Engineer: The target is protein-L-isoaspartate(D-aspartate) O-methyltransferase from Rhizoctonia solani.

Target sequence: MAWACSGKTNIELVNNMLNAGLFKSELVGEALRRVDRANYVRNKHEAYYDSPQSIGHAATISAPHMHAHATEYLLPLLTPGAKVLDVGSGSGYTCAIFHHLVNPTGTEGGKVVGIEHISELVDWSIENLKRDGLGAHIESGAIKMVCGDGRLGEP

Starting minibinder: QRPEDHLIVPYMPRDGQPLAASLSPEDMEDGDVIMAQASDAPRYQTPEYLEEVRREVVAALRAVGIEVKNFRFISAEELLERRRRQ

In silico complex, binder last:
Amino acid sequence: MAWACSGKTNIELVNNMLNAGLFKSELVGEALRRVDRANYVRNKHEAYYDSPQSIGHAATISAPHMHAHATEYLLPLLTPGAKVLDVGSGSGYTCAIFHHLVNPTGTEGGKVVGIEHISELVDWSIENLKRDGLGAHIESGAIKMVCGDGRLGEP
Amino acid sequence: QRPEDHLIVPYMPRDGQPLAASLSPEDMEDGDVIMAQASDAPRYQTPEYLEEVRREVVAALRAVGIEVKNFRFISAEELLERRRRQ
């Protein structure tokens, strides 16, 4: 269900969420502004619509307001230099947000590992992160996208 | 306690409250995982949702070489209390 925070640009979307009280921290707002949601969705015309969207393979990117709320909740754990395992990394959107929180200047030694069991989504997430200007951080290992296959967790 | 030595394991829900674990090196060696539940929206913390979280987090940890022997959920307040004691 789409909500009142929708915008025409990434910055407008983030400002609408701030004004609606979905996050309060300047750090959260800065991270969300640095991650252009259009790079992580299939349909760019709906990129800044405040609703979840299918990304294929029975997977979903959560609504922007859910990411804002969750990031605010997680902020005390996502400090510069932190090491993060992002479970179900999907499009890579959440990994990018976490990256900017744990590596705000790029020198803090923070690391984000995104893990996804669908290999097509892993490949797509790498493309998305590169389009969003994070390719150097993939090359350095500050961001690593991993396919976790079915051998782990077999019944 | 060295916060930079912890592995932070967030779970970003599609329509529920976020959960997170903060694993010390000792937690990772012992296979102990404690996920803090969101305290302010219990309707999104159904047993079915929590079992899904457990399954996905355990699979992800094993995929990066971390064995899980004990997995449980606690409140965010209890997690903070445990960290103050350690």
């Amino acid at each position: 269900m789409a909500w009142a925070c929708s915008g025409k640009t990434n910055i407008e979307l983030v400002n609408n969420m701030l004004n609606a009280g979905l996050f309060k921290s300047e750090l959260v707002g800065e991270a969300l502004r640095r991650v252009d949601r259009a790079n992580y969705v299939r349909n760019k015309h709906e990129a800044y619509y405040d609703s979840p969207q299918s990304i294929g393979h029975a997977a979903t990117i959560s609504a922007p307001h859910m990411h804002a709320h969750a990031t605010e909740y997680l902020l005390p754990l996502l400090t510069p230099g932190a090491k993060v395992l992002d479970v179900g990394s999907g499009s890579g959107y959440t990994c990018a947000i976490f990256h900017h929180l744990v590596n705000p200047t790029g020198t803090e030694g923070g690391k984000v590992v995104g893990i996804e069991h669908i290999s097509e989504l892993v490949d797509w997430s790498i493309e998305n992160l590169k389009r969003d200007g994070l390719g150097a951080h993939i090359e350095s290992g500050a961001i690593k996208m991993v396919c976790g296959d079915g051998r782990l967790g077999e019944p | 306690q060295r916060p930079e030595d912890h592995l932070i394991v967030p779970y970003m829900p599609r329509d529920g409250q976020p959960l997170a674990a903060s694993l010390s090196p000792e937690d990772m060696e012992d296979g102990d995982v404690i996920m803090a539940q969101a305290s302010d929206a219990p309707r999104y913390q159904t047993p079915e949702y929590l079992e899904e979280v457990r399954r996905e987090v355990v699979a992800a940890l094993r995929a990066v070489g971390i064995e899980v022997k004990n997995f449980r959920f606690i409140s965010a307040e209890e997690l903070l209390e445990r960290r103050r004691r350690q």

Analyst: Every structure and binding verdict here comes from computation, not measurement.

Engineer: The first step pairs Y11W with A60P. The binder's Y11 grazes target V87, and its helical A60 rests against target V87 and I115. Is complex formation favored or disfavored?

Analyst: Strongly disfavored, the predictions say, so the starting design remains the baseline. The variant has no reliable placement on the target. Proline may disrupt the helix, though the larger tryptophan could also contribute.

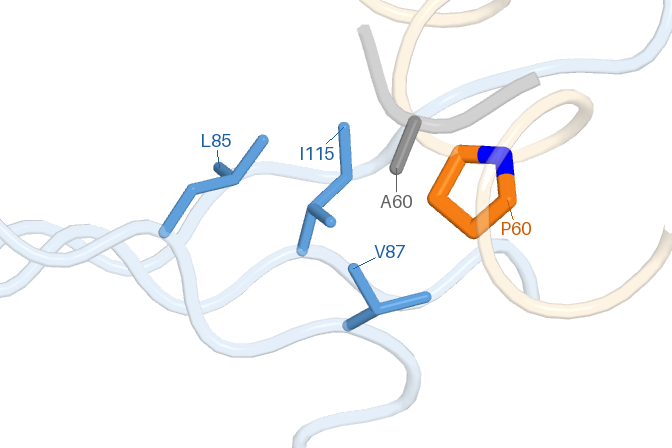
A60P, with the variant overlaid on the earlier design's pose: old side chain gray, new one orange, and target L85, V87 and I115 blue. Each close-up shows one of several predicted models, with close polar atoms joined by dashes; the discussion ignores those that don't recur across predictions.

Engineer: Next are A63I and R83H. The binder's helical A63 just reaches target I115 and G148, while its R83 has no lasting contact. Can this variant out-bind the baseline?

Analyst: Yes, it is predicted to, and both mutations carry forward. I63 lies against target I115, G148, D149 and G150, and H83 meets target L77. Binder A59 also gains target G150 and R151. Added nonpolar contact plausibly helps, but neither mutation can take sole credit.

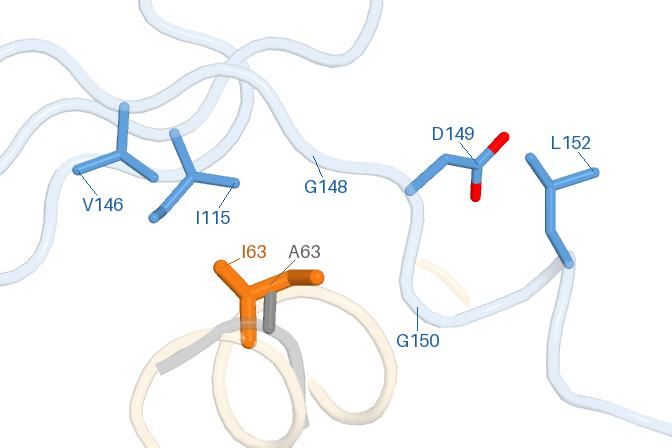
A63I beside target I115, G148, D149 and G150.

Engineer: Now M12Q and L61I. Binder loop residue M12 contacts target H67 and A70, and helical L61 contacts target L85. Which binds more tightly, variant or baseline?

Analyst: The baseline, by a wide predicted margin. Q12 only skims target M66 and A70, and I61 scarcely reaches L85. Binder R14 loses its hydrogen bond to the backbone of target A58. A polar amide and a differently branched side chain may each fit less snugly.

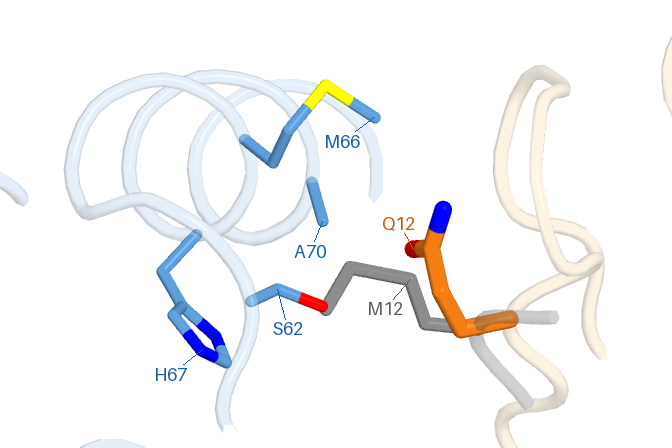
M12Q near target M66, H67 and A70.

Engineer: Take V9T with A60D. V9, in the binder's first strand, leans on target L85, and A60 on target V87 and I115. Is that a gain or a loss?

Analyst: Seemingly a large loss, with no dependable complex predicted. Burying aspartate's charge against hydrophobic residues would be costly, though this step cannot separate that from threonine's added polarity.

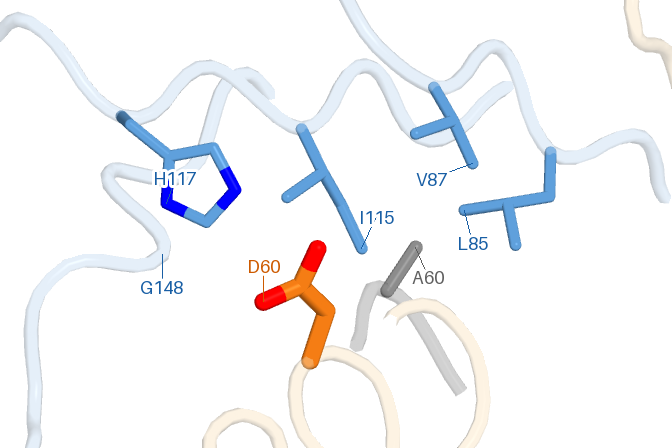
A60D facing target L85, V87 and I115.

Engineer: What about H6W and L7E? Binder loop residue H6 brushes target K83, and strand residue L7 lies on target K83 and L85. Do they favor or disfavor the complex?

Analyst: They heavily disfavor it in the model. W6 still only brushes K83, E7 keeps no stable contact, and binder V64 loses target L85. Glutamate probably gives up useful nonpolar contact without finding a salt bridge to the lysine.

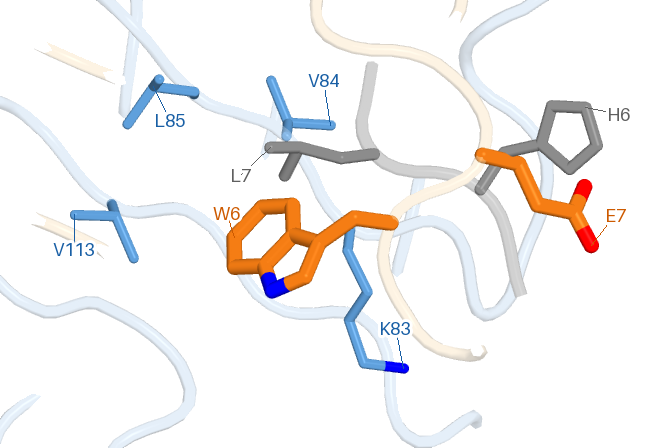
L7E and H6W near target K83, V84 and L85.

Engineer: Then come M12F and L19R. Binder M12 sits on target H67 and A70, and strand residue L19 lightly touches target Y73 and L74. Can this one beat the baseline?

Analyst: No, it is predicted to fall short. F12 keeps those partners and adds target L74, T94 and F98, while R19 remains peripheral. However, binder R14 and A36 lose their hydrogen bonds to target A58 and Y73. The rigid ring may displace its neighbors, or the new charge may be unwelcome.

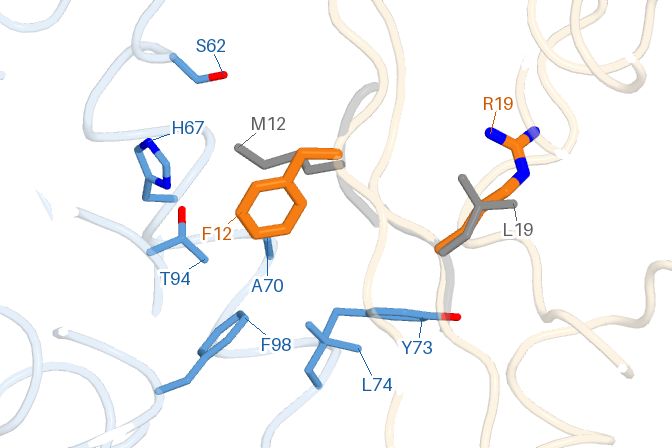
M12F and L19R with target H67, A70, Y73, L74, T94 and F98.

Engineer: Consider Y11T and M12W. The binder's Y11 now rests on target V87, and M12 on target H67 and A70. Which design holds the target more tightly?

Analyst: The baseline is expected to, by far. T11 hardly reaches V87. W12 adds target T94, but binder R14 again loses its hydrogen bond, and binder P18 loses target H69. Methionine's slim, flexible chain may suit this spot best, although every replacement came with another mutation.

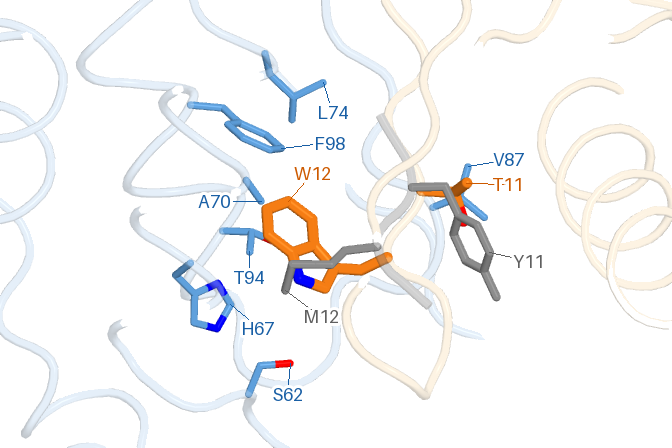
M12W and Y11T with target H67, A70, V87 and T94.

Engineer: Next, S22L and I63W. Binder strand residue S22 has no regular partner, and I63 covers target I115 and G148 through G150. Gain or loss?

Analyst: A large predicted loss. L22 merely grazes target L77. W63 keeps I115 and G148 but trades D149 and G150 for target V146 and E154. Farther away, binder P10 loses target L74 while other contacts appear. Tryptophan may be bulky enough to shift the whole binder.

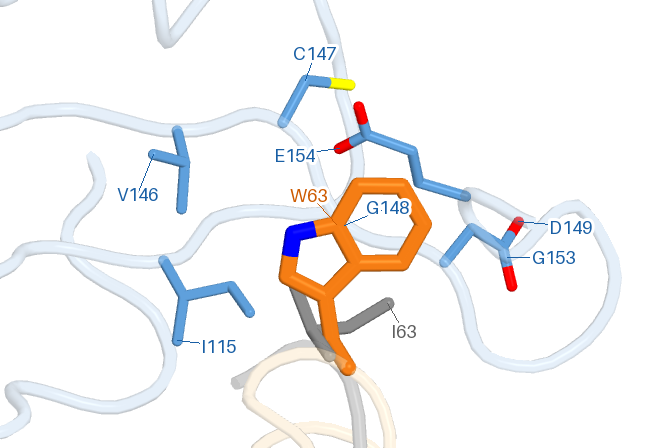
W63, from I63W, among target I115, V146, G148 and E154.

Engineer: Now I8Y with A60I. Binder I8 contacts target L77 and V84, and its backbone hydrogen-bonds to target K83 and L85. A60 faces target V87 and I115. Is association favored or disfavored?

Analyst: Sharply disfavored, with no credible bound arrangement computed. Both mutations add bulk where the surfaces already meet, so crowding at either site is plausible.

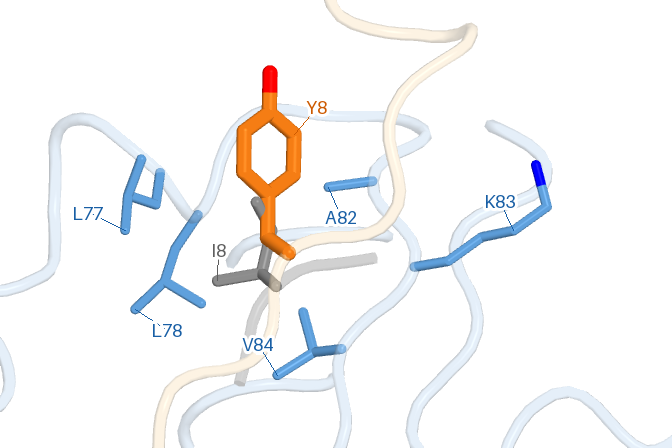
I8Y beside target L77, L78, K83 and V84.

Engineer: The next pair is P10A and V58A. Binder strand residue P10 touches target L74, V84 and F98, while helical V58 makes no persistent contact. Can the variant outdo the baseline?

Analyst: Yes, by prediction it can, and it becomes the baseline. A10 keeps L74 and F98 and forms backbone hydrogen bonds with target L85 and V87. Unlike proline, alanine has a backbone NH to donate, which likely extends the pairing between binder and target strands. The binder's A58 stays out of contact, though an indirect contribution is possible.

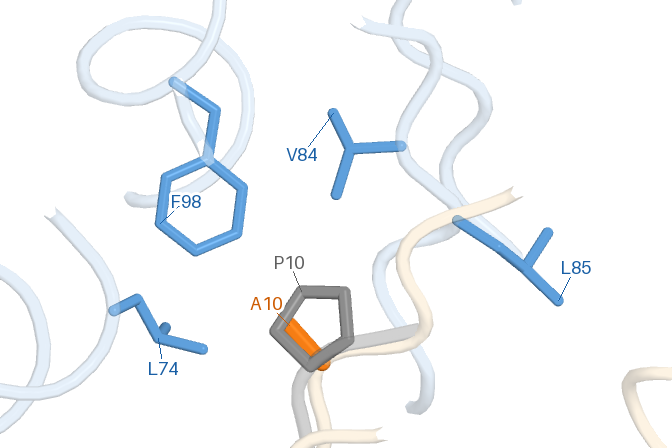
P10A with target L74, V84, L85 and F98.

Engineer: How about P18V and I74V? Binder loop residue P18 lies on target H69, A70 and Y73, and the binder's I74 has no steady partner. Which binds more tightly?

Analyst: The variant, according to the model, so both mutations are kept. V18 retains A70 and Y73 and exchanges H69 for target L74, while binder V74 remains off the interface. Valine may suit this hydrophobic helix face. But binder Q17 and A36 lose hydrogen bonds, so the contacts explain the result only partly.

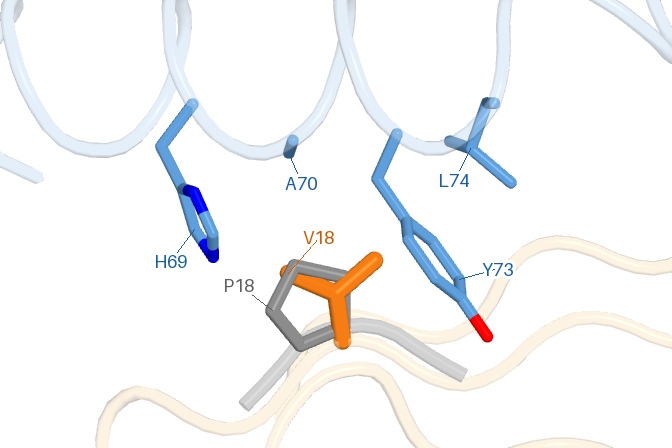
P18V against target H69, A70, Y73 and L74.

Engineer: V9T returns, with R62E. Binder V9 now only skims target L85 and V87. Helical R62 lies against target G150 and hydrogen-bonds to its backbone. Is this a gain or a loss?

Analyst: Seemingly neither; the prediction is a wash, and the baseline stays. T9 settles on L85, E62 loses contact, and binder E56 loses its salt bridge to target R151. Those polar contacts look dispensable, unless threonine compensates. Tolerance of T9 also points toward A60D in the earlier loss, although the baseline has since changed.

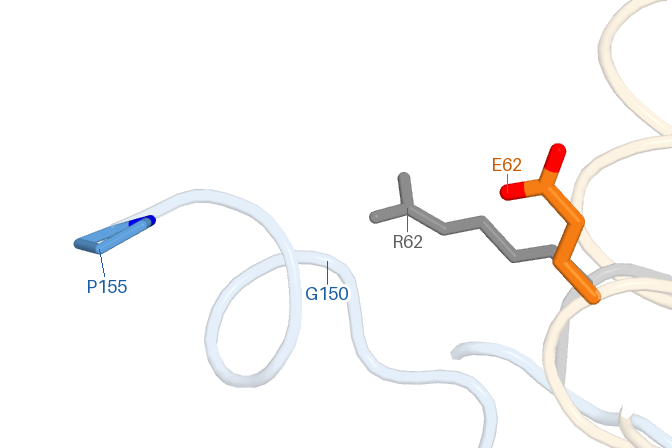
R62E near target G150 and P155.

Engineer: Next are E56L and A59G, both in a binder helix. E56 makes that salt bridge with target R151, and A59 touches target G150 and R151. Is the complex favored or disfavored?

Analyst: Neither; predicted formation is essentially unaffected, so the baseline stands. L56 just grazes target V87, and G59 has only faint contact with G150. This edge may contribute little, perhaps because water competes for exposed charges.

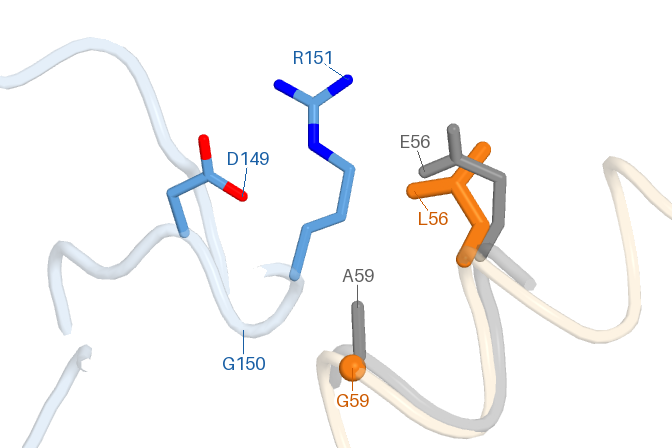
A59G and E56L near target D149, G150 and R151.

Engineer: Take the binder loop mutations E4R and A38G. E4 hydrogen-bonds through its backbone to target K83, and A38 rests on target Y73. Can this variant out-bind the baseline?

Analyst: No, the model has them roughly tied, and neither mutation is kept. R4 brushes target G81 and K83, and G38 brushes Y73. The original contacts are probably too peripheral to matter much.

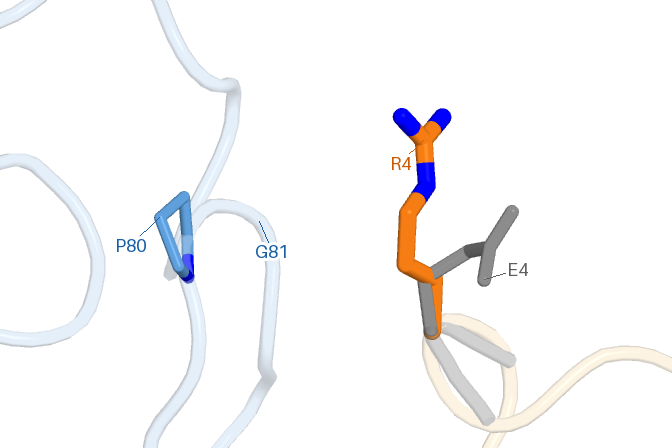
E4R near target P80 and G81.

Engineer: Now I8F and G16N. Binder I8 nestles among target L77, L78 and V84, while loop residue G16 scarcely meets target M66. Which is the tighter binder?

Analyst: The baseline, as computed. F8 preserves the backbone pairing but swaps L78 for target A82, and N16 gains firmer contact with M66. Binder L80 loses target L77, and binder R14 loses its hydrogen bond. An aromatic ring may fit poorly here, consistent with I8Y, though losing glycine's flexibility could also matter.

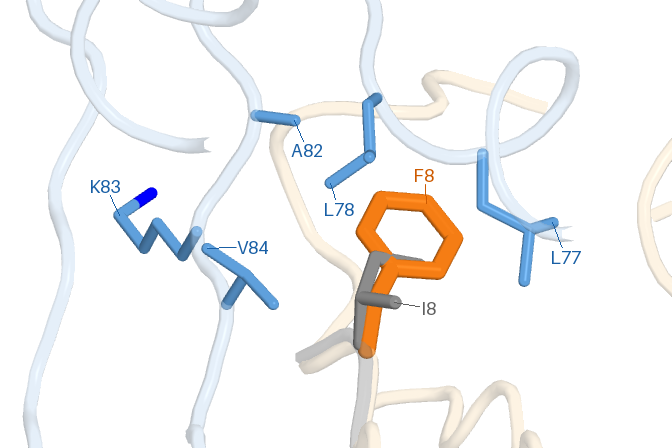
I8F among target L77, L78, A82 and V84.

Engineer: Then A60L and H83D. Binder A60 sits against target V87 and I115, and binder H83 against target L77. Gain or loss?

Analyst: Apparently a large loss in predicted binding. L60 keeps its partners and reaches target H117, but neighboring binder L61 loses target L85. D83 still touches L77. Leucine may wedge the helix away, although placing a charge beside L77 could hurt too.

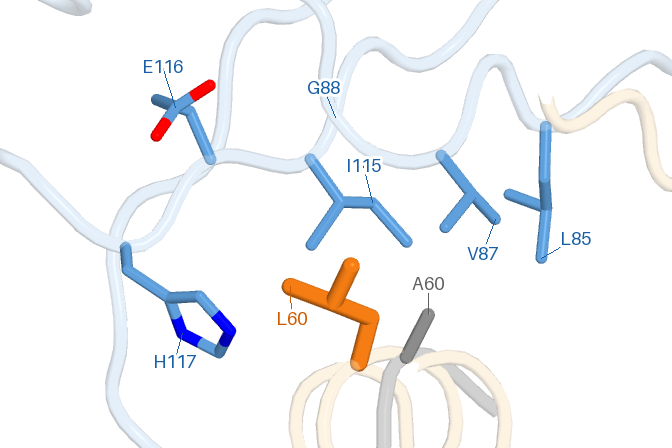
A60L with target L85, V87, I115 and H117.

Engineer: Which design is best overall?

Analyst: The baseline from step eleven, carrying P10A, P18V, V58A, A63I, I74V and R83H. It is predicted to bind far better than the start, with a confidently modelled interface.

Final sequence: QRPEDHLIVAYMPRDGQVLAASLSPEDMEDGDVIMAQASDAPRYQTPEYLEEVRREVAAALRIVGIEVKNFRFVSAEELLERHRRQ

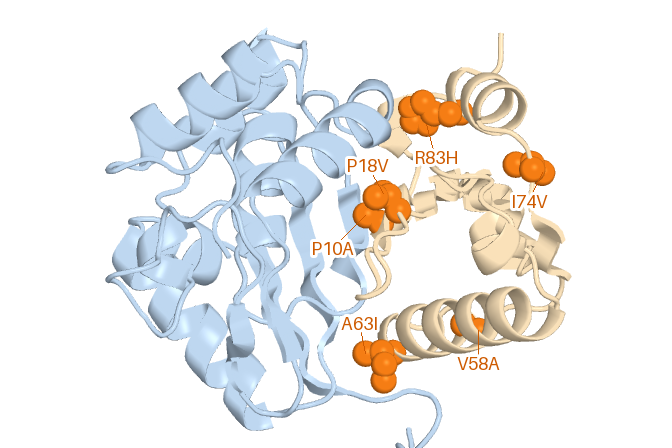
The final complex, with the target pale blue, the binder pale orange and side chains that differ from the start as orange spheres.

Engineer: So what does this target want from a binder?

Analyst: The predictions favor a binder strand whose backbone pairs with target K83, L85 and V87. That strand does best with nonpolar L7, aliphatic I8, and alanine in place of proline at position 10. The following loop favors flexible M12 against target H67 and A70, and compact V18 against target A70, Y73 and L74.

On the binder's helix, the preference is for tiny A60 against target V87 and I115, L61 and V64 over target L85, and medium-sized hydrophobic I63 beside target I115 and G148 through G150. Binder H83 adds contact with target L77, while positions 4, 38, 56, 59 and 62 look tolerant.

Because the mutations came in pairs, individual preferences are inferences. Still, the predictions argue against charge at binder position 7, aromatic rings at 8 or 12, glutamine at 12, tryptophan at 63, and enlarging A60. Extra contacts from a bigger side chain seem not to pay when its neighbors lose theirs.